Mutating a nanobody against acetolactate synthase

The target is acetolactate synthase from Eubacteriales, possibly a single domain of it.

Target sequence: MIIKQLSVFVENKKGKLGFITEKLAENDVDISALSLADTTDFGVLRLIVDKPDVAYRALMESGVVVRISDVVAVAMDDVPGGVSSALKVLNDKDIGIEYVYACVGKTPGKALMVIKPDELDRAEAELYQAGYGKISPADIYRI

Starting nanobody, numbered sequentially rather than by an antibody scheme: EVQLVESGGGVVQPGGSLRLSCVASRIIYKLKMVAWYRQTPGNQRDWLATILSDGLTAYADSVKGRFTVSRDNAKNTVYLQMNSLRPEDTALYYCRDEEKEYWGQGTLVTVSS

All structures and binding effects described here are computed, not measured.

Q: What does A35I+L52Y+A58E+E98T, spanning all three of the binder's CDR loops, do?

A: It is predicted to be severely damaging, and the starting design remains the parent sequence. In the parent, binder Leu52 rests on target Val44, Ala58 on target Phe9, and Glu98 on target Thr39 and Phe42, while Ala35 grazes Phe42. The variant cannot be placed reliably. A charge beside Phe9 or crowding by the larger side chains could be responsible.

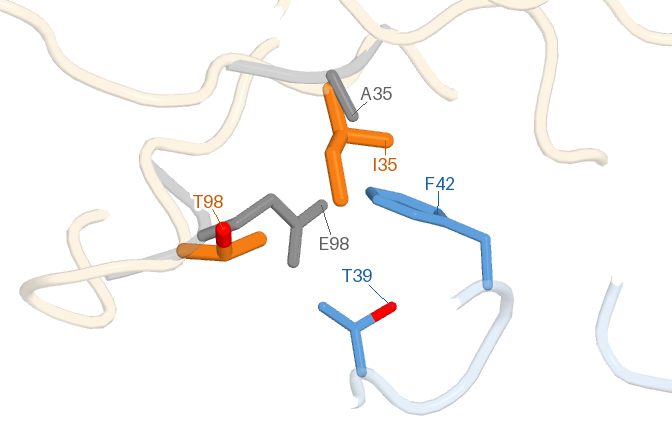
E98T and A35I are overlaid on the parent's pose near target Thr39 and Phe42, with old side chains gray, new ones orange and target residues blue. Throughout, dashed lines are the polar contacts of just the one model drawn; only those that persist from model to model count as bonds in the text.

Q: How does L56F+T57S in CDR2 fare?

A: It ranks lower and is dropped. Binder Phe56 covers the same patch as leucine did, target Ser7, Phe9 and Val65 to Arg67, and position 57 stays peripheral. Binder Asp54 gains a salt bridge to target Arg67 but loses its hold on Ser7 and Ser69, and binder Lys32 loses its salt bridge to target Asp118. The larger ring may disturb these polar contacts.

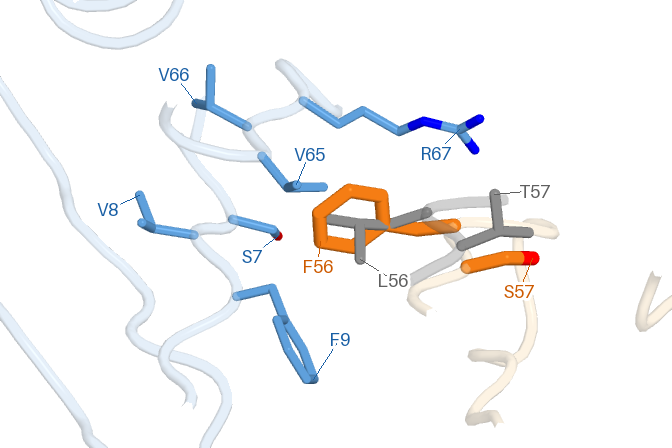
L56F and T57S are shown with target Ser7 to Phe9 and Val65 to Arg67.

Q: What about T50D+S53Y, also in CDR2?

A: This pair is predicted to diminish binding greatly and is not kept. Binder Thr50 originally lies against target Phe42, and Ser53 hydrogen-bonds to target Glu98. No dependable pose emerges for the variant. Burying a carboxylate against an aromatic ring is probably costly, and tyrosine may be too long to reproduce serine's bond.

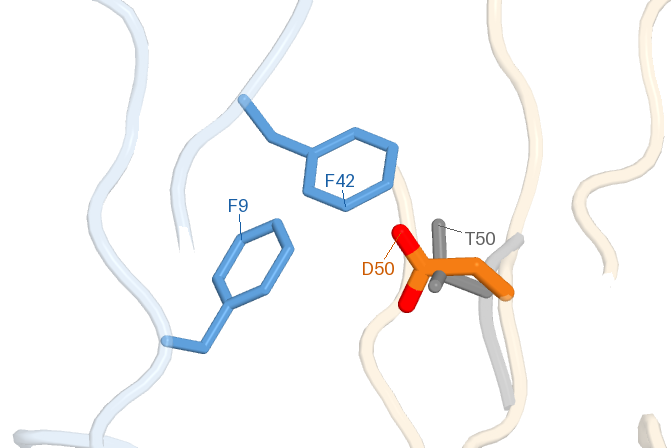
T50D is overlaid on the parent's pose beside target Phe9 and Phe42.

Q: What follows from the CDR2 mutations S53D+G55A?

A: The variant is expected to be a much weaker binder, so the parent stays. Its placement is uncertain, but Asp53 would replace a hydrogen bond to target Glu98 with likely charge repulsion. Binder Gly55 only brushes target Arg67, although alanine could restrict the loop's backbone.

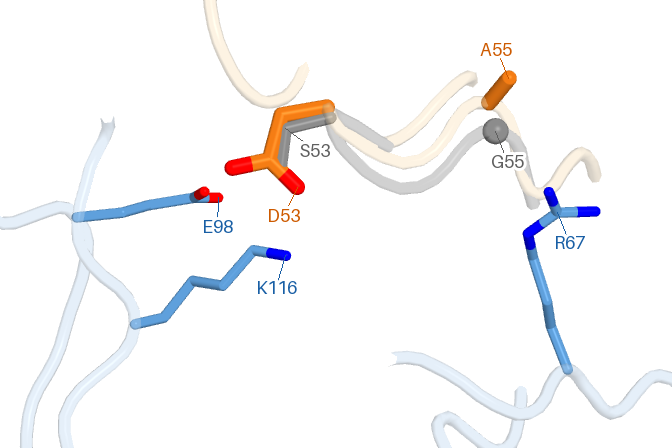
S53D and G55A are overlaid on the parent's pose with target Arg67, Glu98 and Lys116.

Q: How does CDR2 respond to D54S+L56V?

A: The pair is predicted to be very harmful and is discarded. In the parent, binder Asp54 hydrogen-bonds to target Ser7 and has a backbone hydrogen bond with Arg67, while Leu56 spans the strands carrying both. Shorter side chains may fail to reach across this surface, though there is no trustworthy pose to confirm it.

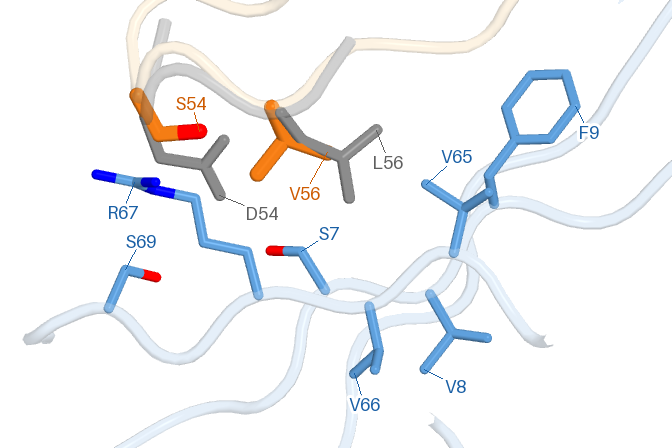
L56V and D54S are overlaid on the parent's pose near target Ser7, Phe9, Arg67 and Ser69.

Q: What is the effect of K32E+T57A+E99R+E101G, spread over the three loops?

A: It ranks far lower, leaving the parent unchanged. Binder Lys32 lies against target Glu98 and pairs with Asp118, whereas Glu32 puts a negative charge close to both acids. That repulsion is the likeliest cause, since binder positions 57, 99 and 101 have little or no target contact before or after.

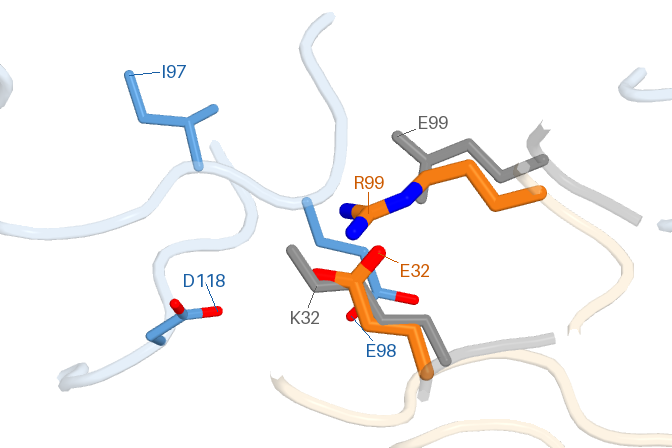
K32E and E99R appear with target Ile97, Glu98 and Asp118.

Q: And K32N+G55D, in CDR1 and CDR2?

A: This variant is predicted to be tolerated, ranking about level with the parent, and is not adopted. Binder Asn32 still leans on target Glu98 but lacks the salt bridge to Asp118, and Asp55, like glycine, only skims target Arg67. Position 32 therefore seems not to require a positive charge.

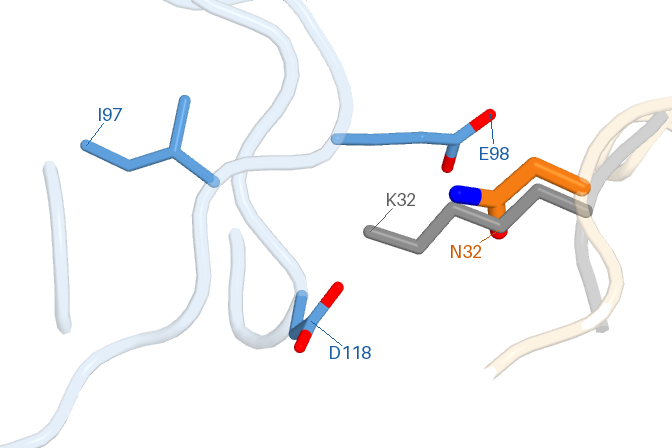
K32N is shown beside target Ile97, Glu98 and Asp118.

Q: What happens with K30V+T50K, in the same two loops?

A: Binding is predicted to diminish sharply, and the parent is retained. Valine cannot keep binder Lys30's salt bridge to target Asp118, and Lys50 brings a charge to where threonine meets target Phe42. The variant has no reliable pose. Together with the earlier Asp50 variant, it suggests that this aromatic patch disfavors either charge, although neither mutation is tested alone.

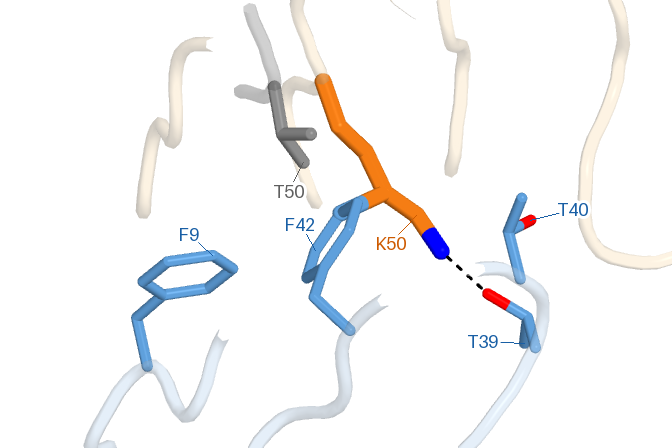
T50K is shown with target Phe9, Thr39, Thr40 and Phe42.

Q: Where does L52I+D54S+G55S+L56Q, all within CDR2, rank?

A: It ranks far lower and is set aside. The parent's loop meets target Val44 through Leu52, Ser7 and Arg67 through Asp54, and the patch around Phe9 through Leu56. Polar glutamine probably suits that patch poorly, but without a convincing pose, and with several mutations at once, the cause stays open.

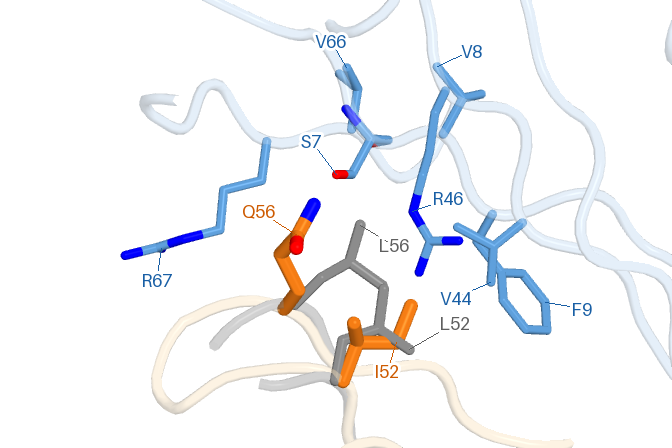
L56Q and L52I are overlaid on the parent's pose near target Ser7, Phe9, Val44 and Arg67.

Q: What comes of K32Y+L56F+A58G+E99D, which involves every CDR?

A: It is predicted to be harmless but no real gain, so the parent stands. Binder Tyr32 lies against target Glu98 and Asp118, replacing the salt bridge to Asp118 with a hydrogen bond. Phe56 additionally reaches target Val8, Gly58 largely withdraws from target Phe9, and Asp99 makes no lasting contact. Binder Asp54 again loses target Ser7 and Ser69, so gains and losses may cancel.

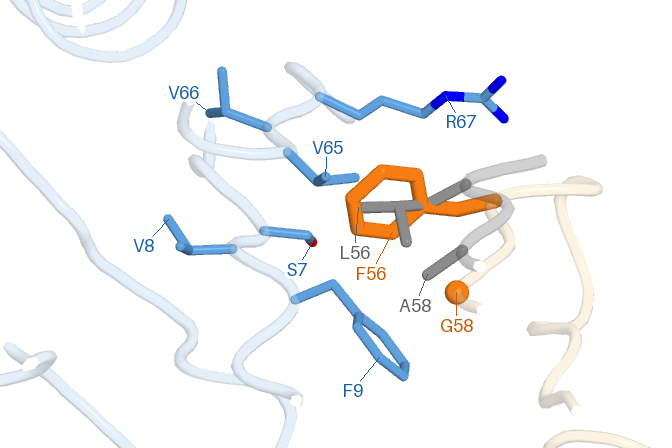
L56F and A58G appear with target Ser7 to Phe9 and Val65 to Arg67.

Q: How does K32Y+E98V, in CDR1 and CDR3, compare?

A: It is predicted to be advantageous and becomes the parent sequence. Binder Tyr32 again rests on target Glu98 and hydrogen-bonds to Asp118. Binder Val98 gives up target Thr39 but stays on Phe42, where a nonpolar side chain plausibly fits better than an acid. Binder Glu99 gains a salt bridge to target Arg46, while hydrogen bonds from binder Tyr37 to target Asp41 and from binder Asp54 to target Ser7 disappear. Neither mutation can be credited alone.

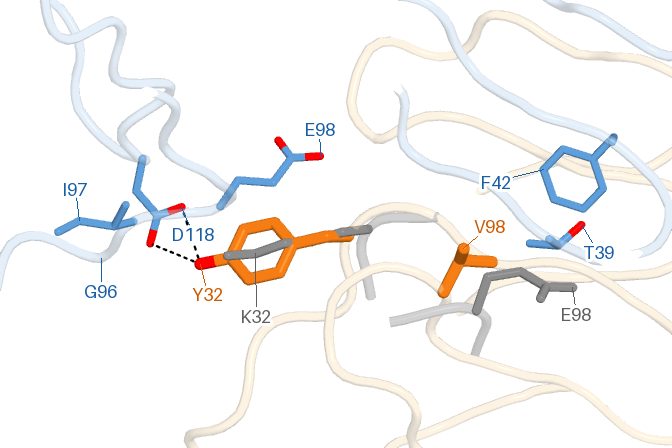
K32Y and E98V are shown with target Thr39, Phe42, Glu98 and Asp118.

Q: What does K30N+T50M+L52G+A58G, in CDR1 and CDR2, do to this parent?

A: It is predicted to boost binding, and all four mutations are carried forward. Binder Met50 contacts target Phe9 and Phe42, as threonine does in the parent, but its flexible, nonpolar chain may fit the rings better. Asn30 trades a salt bridge to target Asp118 for a hydrogen bond. Gly52 lets go of target Val44, and Gly58 scarcely reaches Phe9. The glycines may let CDR2 settle differently, since binder Asp54 and Leu56 regain target Ser7 and Gly55 takes over Asp54's backbone hydrogen bond with target Arg67.

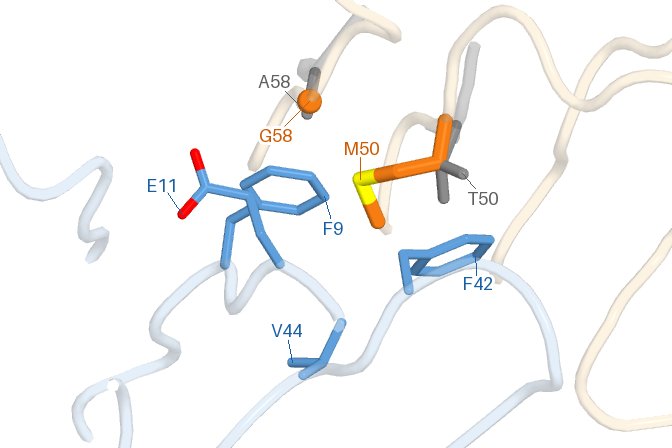
T50M and A58G appear with target Phe9, Glu11, Phe42 and Val44.

Q: What about L56D+R96T, in CDR2 and CDR3?

A: A far weaker binder is expected, and the variant is dropped. Binder Leu56 fills a largely hydrophobic site that includes target Phe9, Val44, Val65 and Val66. Asp56 instead forms a salt bridge with target Arg57 in a different pose, and position 96 loses its faint contact with target Thr39. The new ion pair apparently cannot replace the lost packing.

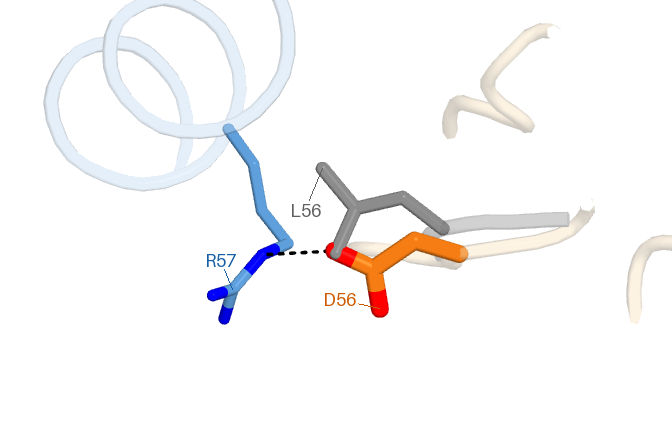
L56D is shown near target Arg57, with the parent overlaid on the variant's pose.

Q: How do the CDR3 mutations E99D+K100R fare?

A: The variant ranks higher and becomes the parent sequence. Binder Asp99 loses the salt bridge to target Arg46 and remains near the like-charged target Glu98, while Arg100 has no steady partner where lysine grazed target Ile97 and Glu98. Elsewhere, binder Tyr32 gains target Ile97 and Leu56 gains target Val8, but Met33 leaves target Val44. These contacts do not clearly explain the improvement.

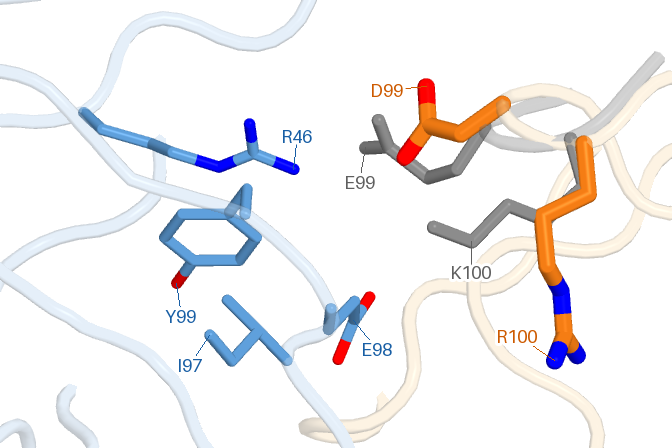
E99D and K100R are shown with target Arg46, Ile97, Glu98 and Tyr99.

Q: What results from N30K+G58F, in CDR1 and CDR2?

A: The pair is predicted to be highly damaging and is rejected. Binder Lys30 makes no stable contact, where asparagine lightly touched target Asp118. Unlike glycine, Phe58 presses on target Phe9, Glu11 and Val65, and the pose shifts. Binder Met33 moves from target Phe42 to Phe9, and Asp54 and Leu56 both lose target Ser7. The bulky ring probably pushes CDR2 out of place.

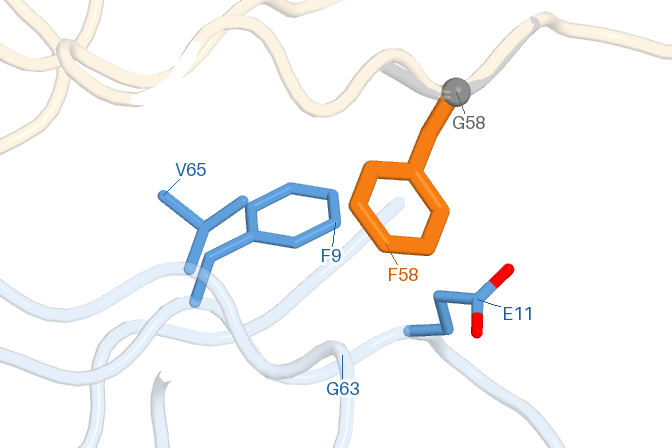
G58F is shown near target Phe9, Glu11 and Val65, with the parent overlaid on the variant's pose.

The best design overall carries K30N+K32Y+T50M+L52G+A58G+E98V+E99D+K100R. It ranks far higher than the start and has a confidently predicted interface.

Final sequence: EVQLVESGGGVVQPGGSLRLSCVASRIIYNLYMVAWYRQTPGNQRDWLAMIGSDGLTGYADSVKGRFTVSRDNAKNTVYLQMNSLRPEDTALYYCRDVDREYWGQGTLVTVSS

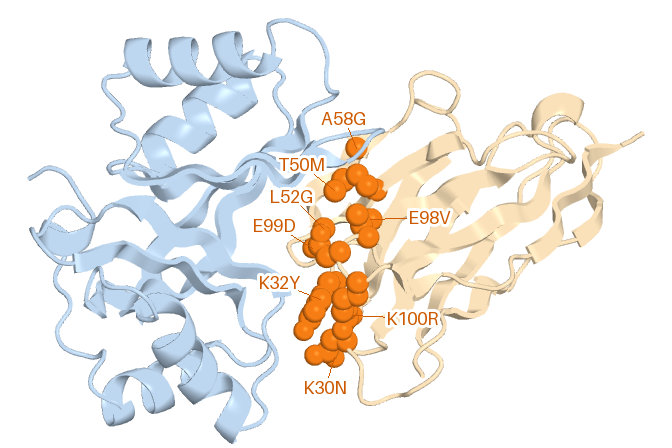
The whole final complex is shown with the target pale blue, the binder pale orange and side chains that differ from the start as orange spheres.

Q: What does this target want from a binder?

A: The predictions favor nonpolar cover for target Phe9, Phe42 and the neighboring strands, supplied by binder Met33, Ala35, Trp47, Met50 and especially Leu56. Leucine looks best at 56: phenylalanine appears in variants that rank level or lower, and valine, glutamine and aspartate in ones that rank far lower. Around this core, the predictions favor hydrogen bonds from binder Tyr32 to target Asp118, Ser53 to target Glu98, and Asp54 to target Ser7 and Arg67. Glycines at binder 52 and 58 and valine at 98 also accompany predicted gains.

The predictions argue against a charge at binder 50, an acid at 32 or 53 facing the target's acids, a polar residue at 56, and bulk at 58. Salt bridges appear less important than close packing. Because every variant combines mutations, each of these preferences remains an inference.